# Fitting a minibinder to the helices and loops of adenain

This site on adenain, from Araneidae, poses a problem of mixed chemistry. Its helices expose aliphatic and aromatic side chains that are costly to leave in water, yet close beside them lie amides and charges that are costly to bury without a partner. A binder must cover the first kind while accommodating the second.

Target sequence: MNGNQIHFILSRDSTTSPFFKGVYASDKIPFIKEKKYAFVVNSDESSEPGSHWLAFYCENGCIEFFDSFGNPPDFYDSRFHEITLRYPSVCWNSTPLQNLTSNVCGMYCIYFILKRCQGNSLYSIVNNLVHCKTNDFRL

Starting binder, 63 residues: MNYFLMKLKEHRYLVMLDDGTLVYLYLPDDGNSDPAIWPADGDEPVDDPDVTATVVEIVKKAR

Predicted starting complex, target first:
Amino acid sequence: MNGNQIHFILSRDSTTSPFFKGVYASDKIPFIKEKKYAFVVNSDESSEPGSHWLAFYCENGCIEFFDSFGNPPDFYDSRFHEITLRYPSVCWNSTPLQNLTSNVCGMYCIYFILKRCQGNSLYSIVNNLVHCKTNDFRL
Amino acid sequence: MNYFLMKLKEHRYLVMLDDGTLVYLYLPDDGNSDPAIWPADGDEPVDDPDVTATVVEIVKKAR
């Protein structure tokens, strides 16, 4: 799954499109003025082919970082941790949700942003992804 | 065939197949409505009946 596919889905869904800002390389994240927003970011800079998709969601002074591998924001590009420093509250999922060998991280980011924009908490989204049969990856 | 299935909303699904197929499916469970399938990554219609049948069966078994 590539960045254009993620952008096409999240920019056209009526639930996510009001808050979704775009899909960015790690070096191309814009400054965002809005108090409620979401975006998808690649772990790689724009000069790289891209390796892993990650999501940010911000609401009510809390910035949330979502990683289907369960790593914290400072595991990746230093700009991810730097974004979190702008907010009084920071949360991320520490539970790994996928095997490291699969290419479904983009699907997890779409699910997170959709469910978060629907009003579900980070915790409930992660818990559902751990146990939900309709989201089972089958190889 | 391997797949990833995501329920987006009531009766609405996003399905990724291992051959690169990425589609939305609308499949109500009332028995009276026809399924609707369309690409999630473009505007080119899904016109392969085997793809449609595969995706419908995946969703029916999962719900």
């Amino acid at each position: 799954m590539n960045g254009n596919q993620i952008h096409f889905i999240l920019s056209r869904d009526s639930t996510t499109s009001p808050f979704f800002k775009g899909v960015y390389a790690s070096d191309k994240i814009p400054f965002i003025k809005e108090k409620k927003y979401a975006f998808v970011v690649n772990s790689d800079e724009s000069s790289e082919p891209g390796s892993h998709w990650l999501a940010f969601y911000c609401e009510n002074g809390c910035i949330e970082f979502f990683d289907s591998f369960g790593n914290p924001p400072d595991f990746y590009d230093s700009r991810f941790h730097e974004i979190t420093l702008r907010y009084p509250s920071v949360c991320w999922n520490s539970t790994p949700l996928q095997n490291l060998t699969s290419n479904v991280c983009g699907m997890y980011c779409i699910y997170f942003i959709l469910k978060r924009c629907q009003g579900n908490s980070l915790y409930s989204i992660v818990n559902n992804l751990v146990h939900c049969k309709t989201n089972d990856f089958r190889l | 065939m391997n797949y990833f299935l995501m329920k987006l909303k009531e009766h609405r699904y996003l399905v990724m197949l291992d051959d690169g197929t990425l589609v939305y499916l609308y499949l109500p469970d009332d028995g009276n409505s026809d399924p609707a399938i369309w690409p999630a990554d473009g505007d080119e219609p899904v016109d392969d009946p085997d793809v449609t049948a595969t995706v419908v069966e995946i969703v029916k078994k999962a719900r």

The binder presents several strands. Phe4, Met6 and Leu8 on its first strand lie along the target's Met107, Tyr111 and Leu114, while later strands and a loop face the target's Gln5, Ile9 and Arg12.

All structures here are computer predictions, and every outcome is calculated from their interfaces, with nothing measured. Each variant is made from the best design so far and compared with it; edits are always to the binder.

## Strands facing the target's helices

With leucine in place of Tyr3 and lysine in place of Leu14, the modelled interface deteriorates. Tyr3 had packed and hydrogen-bonded against target Arg138, and Leu14 had covered target Ile9 and Met107. The variant finds no reliable placement. A charge against that nonpolar patch may be costly, but the edits cannot be separated.

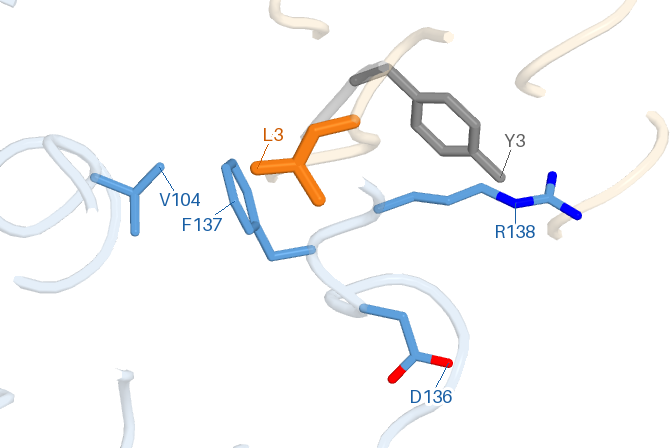
Leucine in place of Tyr3, overlaid on the earlier pose near target Phe137 and Arg138, with the old side chain gray, the new one orange and target residues blue. Here and below, any dashes link polar atoms that lie close in one sampled model; the discussion ignores those that don't recur across predictions.

Phenylalanine in place of Trp38 gives a better predicted binder and is carried forward. Neither ring on the fourth strand touches the target steadily at this stage. Binder Met6 gains target Tyr108, and binder Ala40 moves from target Ile9 to Gln5, though some hydrogen bonds disappear. The smaller ring may let the binder settle differently.

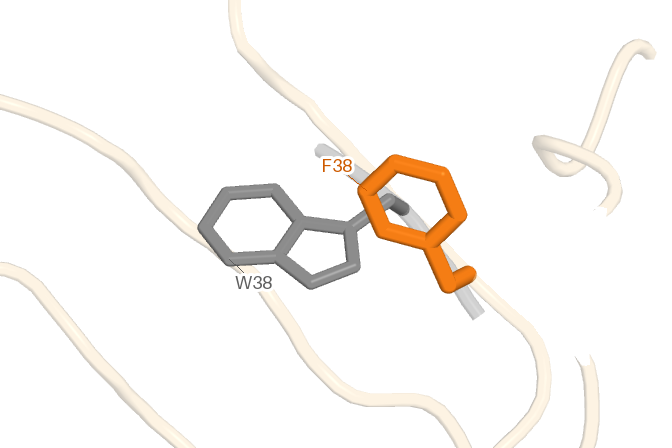
Phenylalanine in place of Trp38, with no target residue near enough to show.

Computed binding goes down with isoleucine in place of Met6, tyrosine in place of Leu14 and serine in place of Ala62. Ile6 loses target Tyr108 and Tyr14 loses target Met107. The pose shifts: Ser62 hydrogen-bonds to target Asp136 and the first strand pairs with that loop, but binder Leu8 leaves target Leu114 and binder Lys9 loses its salt bridge to target Asp13. The new bonds apparently do not repay these losses.

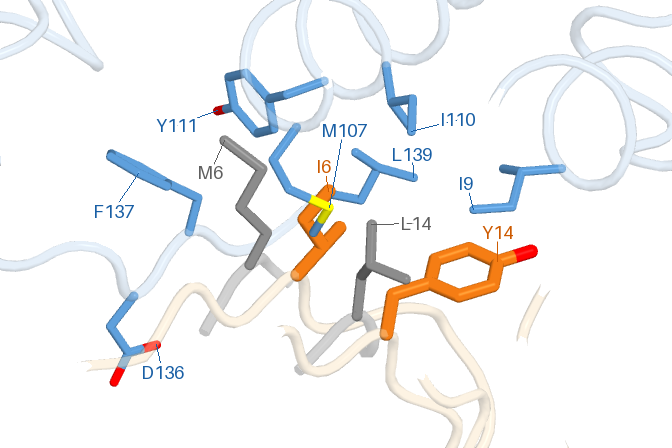
Isoleucine in place of Met6 and tyrosine in place of Leu14, near target Ile9, Met107 and Tyr111.

Valine in place of Leu8, alone, is predicted to be severely damaging. Leucine had packed against target Leu114 and made a backbone hydrogen bond to target Lys115. With the shorter, branched side chain, no dependable pose emerges in this background.

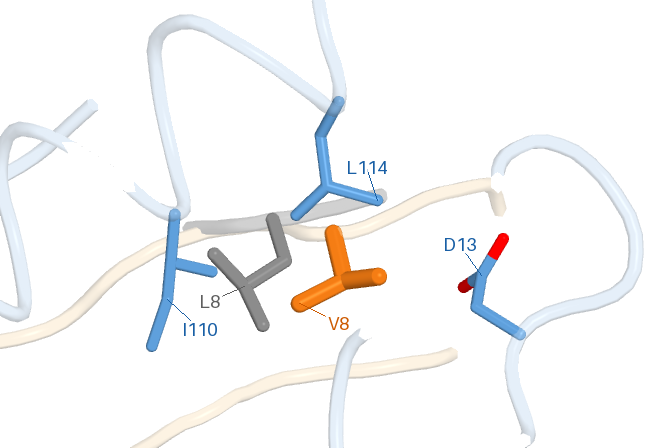
Valine in place of Leu8, beside target Asp13, Ile110 and Leu114.

## The polar rim and the first strand

The modelled interface improves greatly with glutamine in place of Met16, glutamate in place of Ala36 and glycine in place of Ala40. On the second strand, Gln16 keeps methionine's contact with target Met107 and adds a hydrogen bond to the backbone of target Asn103. On the fourth, Glu36 reaches where alanine did not, lying against target Phe8 and forming a salt bridge with target Arg12. In the loop, Gly40 trades packing on target Gln5 for a backbone hydrogen bond. Each change looks chemically suitable, but none is tested alone. All three are kept.

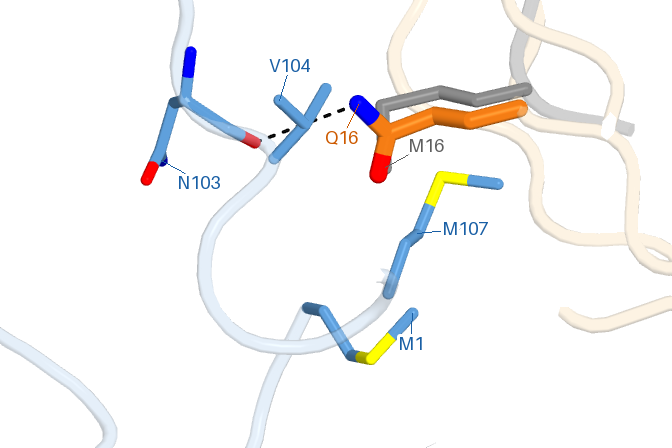
Glutamine in place of Met16, among target Met1, Asn103, Val104 and Met107.

Valine in place of Leu8, aspartate in place of Gly31 and leucine in place of Val56 make a much poorer predicted binder. Leu8 by now spans target Ile110, Tyr111 and Leu114; valine retains only Leu114, and its backbone bond moves from target Lys115 to Gln118. Binder Tyr24 also loses target Ile9 and Asp13. Positions 31 and 56 make no lasting target contact before or after.

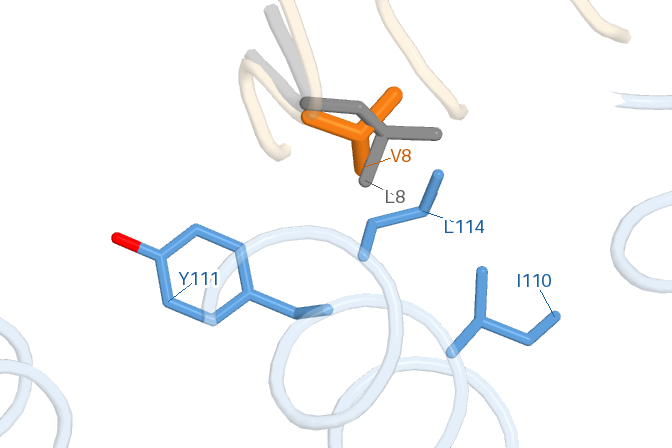
Valine in place of Leu8, facing target Ile110, Tyr111 and Leu114.

For valine in place of Leu8, leucine in place of Val51 and glutamate in place of Thr54, computed binding drops sharply. The variant cannot be placed with confidence. Of the replaced residues, only Leu8 had steady target contacts; the others sit in the binder's helix, where any effect is probably indirect.

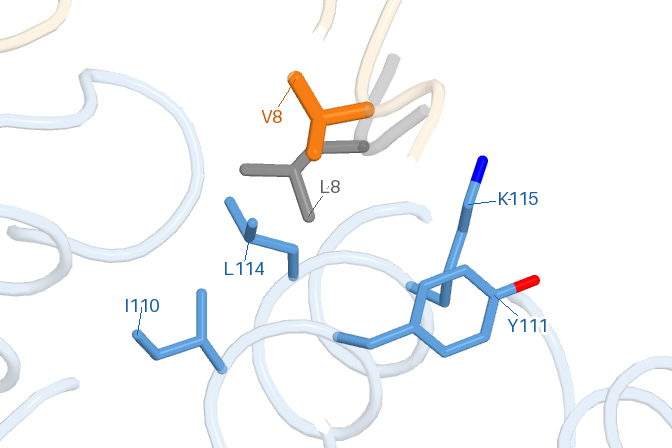
Valine in place of Leu8, near target Ile110, Tyr111, Leu114 and Lys115.

Pairing valine in place of Leu8 with alanine in place of Ser33 is predicted to be advantageous, and both edits stay. Val8 gives up target Ile110 but holds Tyr111 and Leu114, with a backbone bond to Gln118. Binder Tyr24 gains target Leu114, and binder Tyr3 pairs backbones with target Arg138. Loop position 33 has no steady contact with either side chain, so its role is unexplained. Valine's fit seems to depend on the surrounding sequence.

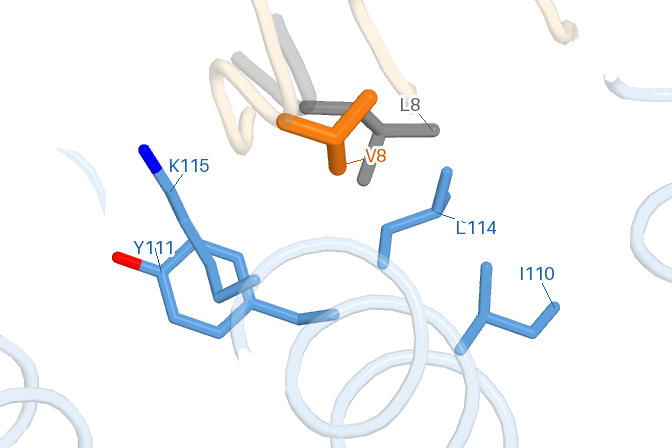
Valine in place of Leu8, with target Ile110, Tyr111, Leu114 and Lys115 around it.

## The binder's N-terminus and outlying positions

Arginine in place of Tyr3 makes the modelled interface deteriorate badly, leaving no trustworthy pose. Tyrosine had rested on target Arg138 and Leu139 while its backbone bonded to Arg138. Losing the ring and bringing like charges together could both contribute.

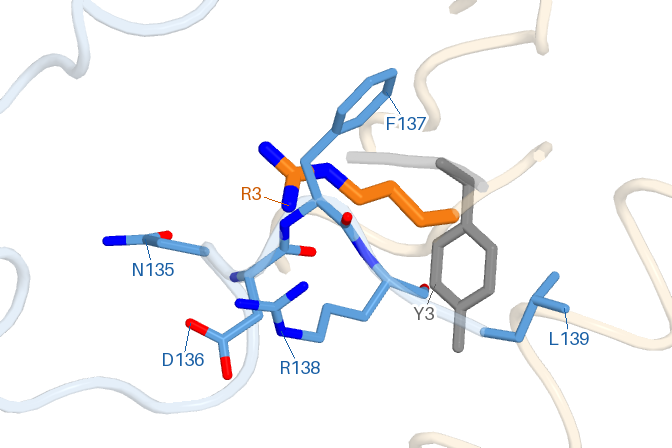
Arginine in place of Tyr3, superimposed on the earlier pose beside the target loop from Asn135 to Leu139.

Aspartate in place of Pro28 and leucine in place of Val56 leave computed binding essentially unchanged. Neither the loop position nor the helix position engages the target, before or after, and the edits are not retained.

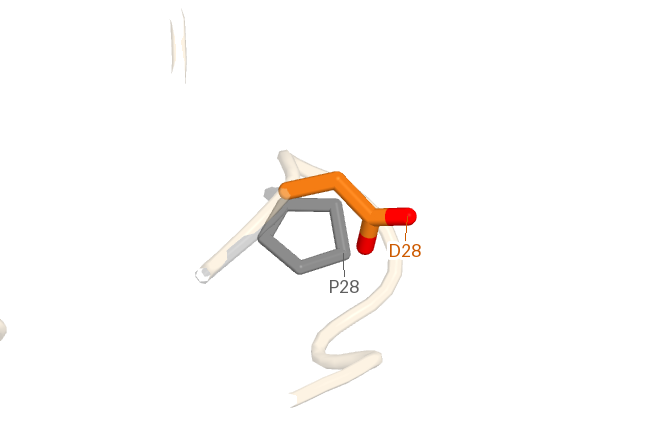
Aspartate in place of Pro28, with no target residue in drawing range.

Phenylalanine in place of Met1, histidine in place of Phe4 and leucine in place of Met6 are predicted to be tolerated, with no net gain. Phe1 engages target Asp136 and Phe137, whereas methionine only grazed that loop. His4 keeps target Val104 and Met107 and hydrogen-bonds to Thr134, but loses Tyr108. Leu6 preserves methionine's contacts and adds target Leu129 and Cys132. Binder Tyr3 moves from target Arg138 to Asn135. Gains and losses seem to cancel, and the best design so far stands.

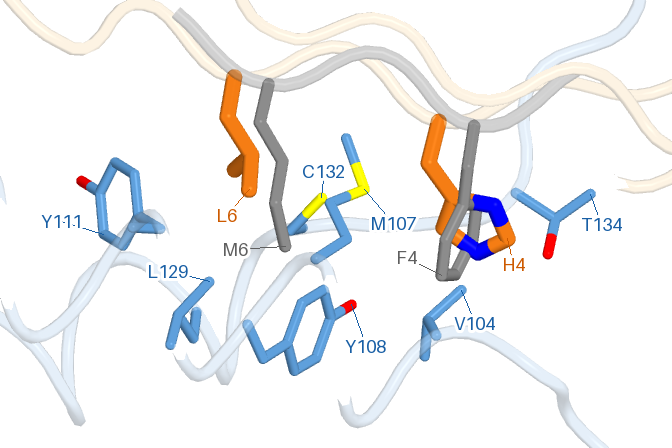
Histidine in place of Phe4 and leucine in place of Met6, near target Val104, Met107, Tyr108, Leu129 and Thr134.

A far poorer predicted binder results from tryptophan in place of Asn2 and glutamine in place of Leu22. Asn2 had packed on target Phe137, while tryptophan merely brushes its neighbours. On the third strand, Gln22 leaves target Gln5 and bonds to the backbones of target Met1 and Asn103. Binder Gln16 loses its own bond to Asn103, so the glutamines may compete. The backbone pairing with target Arg138 also goes.

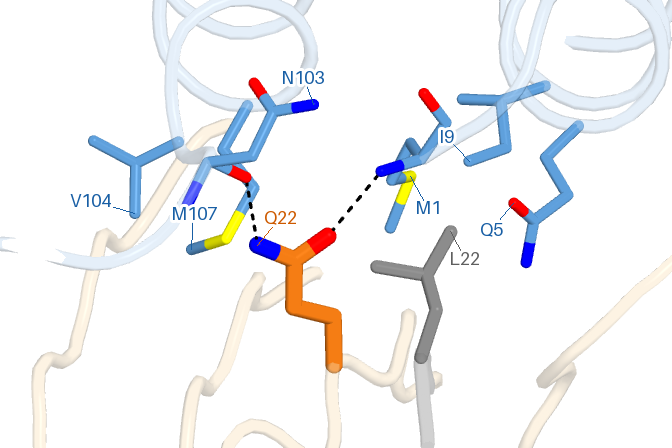
Glutamine in place of Leu22, near target Met1, Gln5, Asn103 and Met107.

## The nonpolar face and its borders

Glutamate in place of Phe4, phenylalanine in place of Val8 and valine in place of Asp34 send computed binding steeply down. Glu4 still meets target Val104 and Met107 but loses Tyr108, Asn135 and Asp136. Phe8 adds target Ile110, though binder Leu14 loses it, and position 34 stays out of contact. A carboxylate on a nonpolar surface is a plausible cause, although it is not isolated.

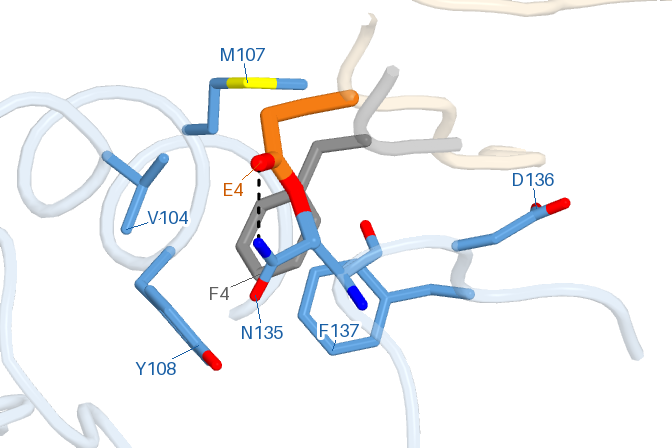
Glutamate in place of Phe4, facing target Val104, Met107 and Tyr108.

The combination of tyrosine in place of Lys7 and serine in place of Gly40 is predicted to be very damaging. Either side chain at position 7 only skims target Tyr111 and Lys115. The backbone bond at position 40 switches from target Gln5 to Asn2, binder Asp41 loses its bond to that asparagine, and binder Glu36 leaves target Phe8. This suggests a displaced loop.

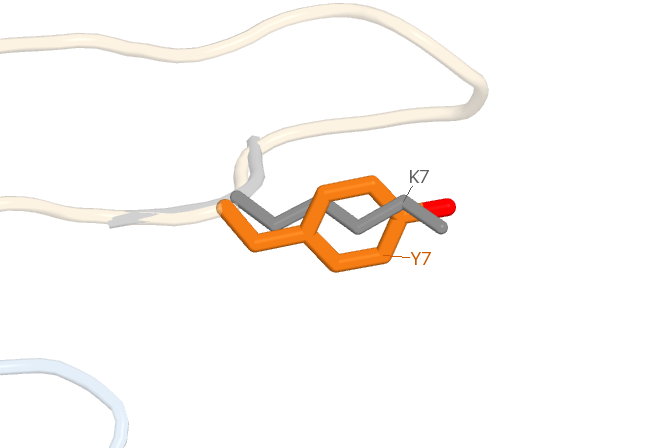
Tyrosine in place of Lys7, with no target residue close enough to appear.

With tyrosine in place of Lys9, methionine in place of Leu22 and valine in place of Pro45, the modelled interface deteriorates. Tyr9 hydrogen-bonds to target Asp13 and touches Gln118, but cannot supply lysine's salt bridge and loses the bond to target Thr15. Met22 adds target Ile9, and Val45 meets target Phe8 as proline did. The lost charge pair may matter, as may the separation of binder Val8 from target Tyr111 and binder Phe38 from target Ile9.

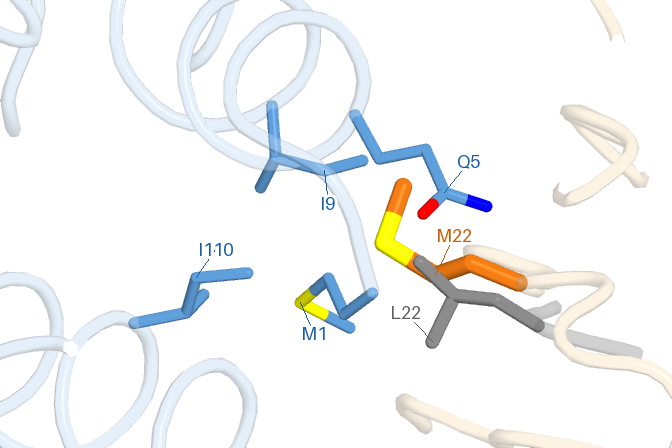
Methionine in place of Leu22, beside target Met1, Gln5, Ile9 and Ile110.

Computed binding falls a long way with isoleucine in place of Asn2, tyrosine in place of Leu5 and tryptophan in place of Tyr24. Ile2 loses target Phe137, and position 5 remains marginal. Tyr24, on the third strand, had joined packing on target Ile9 and Leu114 to a hydrogen bond with Asp13. Tryptophan lacks the hydroxyl and keeps only Ile9, which may account for part of the decline.

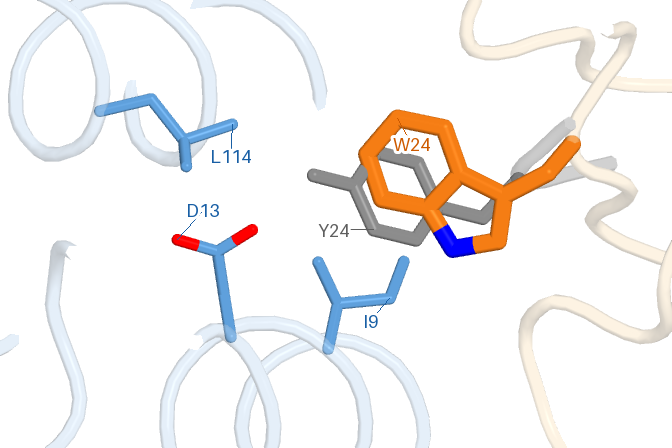
Tryptophan in place of Tyr24, near target Ile9, Asp13 and Leu114.

Arginine in place of Val8 yields a much poorer predicted binder, with no credible pose. Valine had nestled against target Tyr111 and Leu114. A long cation probably suits neither that nonpolar spot nor nearby target Lys115.

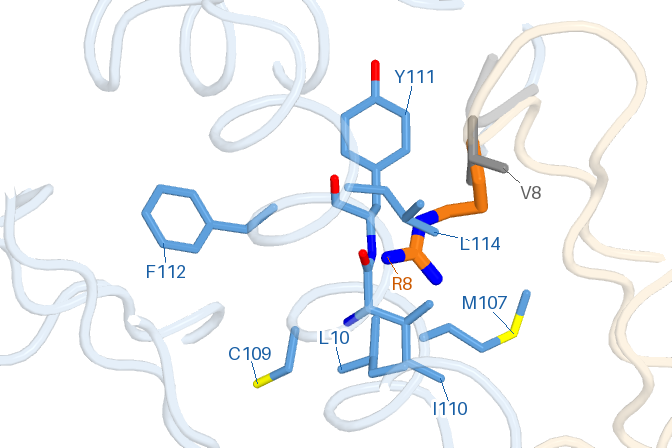
Arginine in place of Val8, laid over the earlier pose near target Ile110, Tyr111 and Leu114.

Tyrosine in place of Leu17, lysine in place of Pro39 and proline in place of Gly40 raise computed binding, and all are kept. Position 17 stays clear of the target. The backbone hydrogen bond to target Gln5 passes from position 40 to Lys39. Moving the proline frees a backbone NH at 39 and may reshape the loop favorably, though the contacts do not show which edit helps.

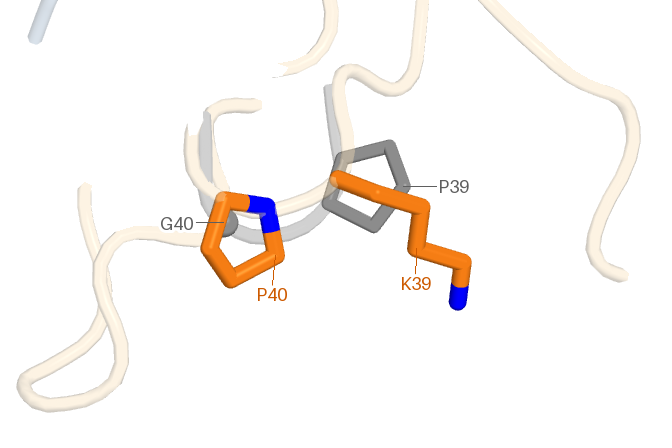
Lysine in place of Pro39 and proline in place of Gly40, with no target residue near enough to include.

## What the target wants

That last variant is the best overall, a far better predicted binder than the start, with a confidently modelled interface.

Final binder: MNYFLMKVKEHRYLVQYDDGTLVYLYLPDDGNADPEIFKPDGDEPVDDPDVTATVVEIVKKAR

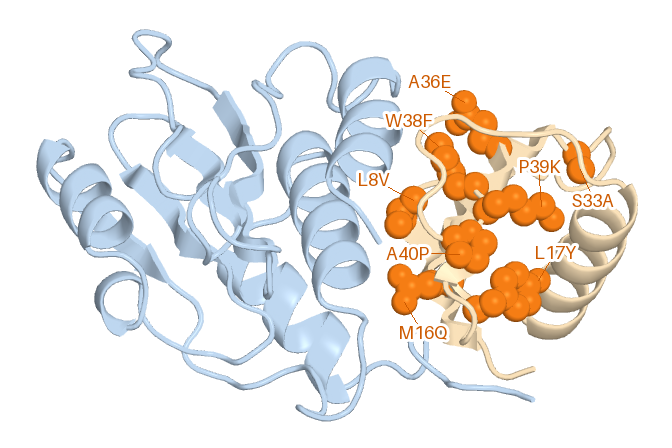
The final complex, with the target pale blue, the binder pale orange and side chains that differ from the start as orange spheres.

The predictions favor a nonpolar core of binder Phe4, Met6, Val8 and Leu14 over the target stretch from Val104 to Leu114. Histidine at 4 and leucine at 6 are tolerated in combination, while the choice of leucine or valine at 8 depends on context. Binder Leu22, Phe38 and Pro45 add cover across target Met1, Gln5, Phe8 and Ile9.

At the rim, they favor side chains matched to a polar partner: binder Lys9 with target Asp13 and Thr15, binder Glu36 with target Arg12, binder Gln16 with the backbone of target Asn103, and binder Tyr24 both packing and bonding to target Asp13. The binder loop from 39 to 43 supplies hydrogen bonds to target Asn2, Asn4 and Gln5. Many of these preferences rest on combined edits.

The models argue against arginine at binder positions 3 and 8 and, less directly, against charges at 4 and 14. They also disfavor new hydrogen bonds that come at the expense of established packing and charge pairs.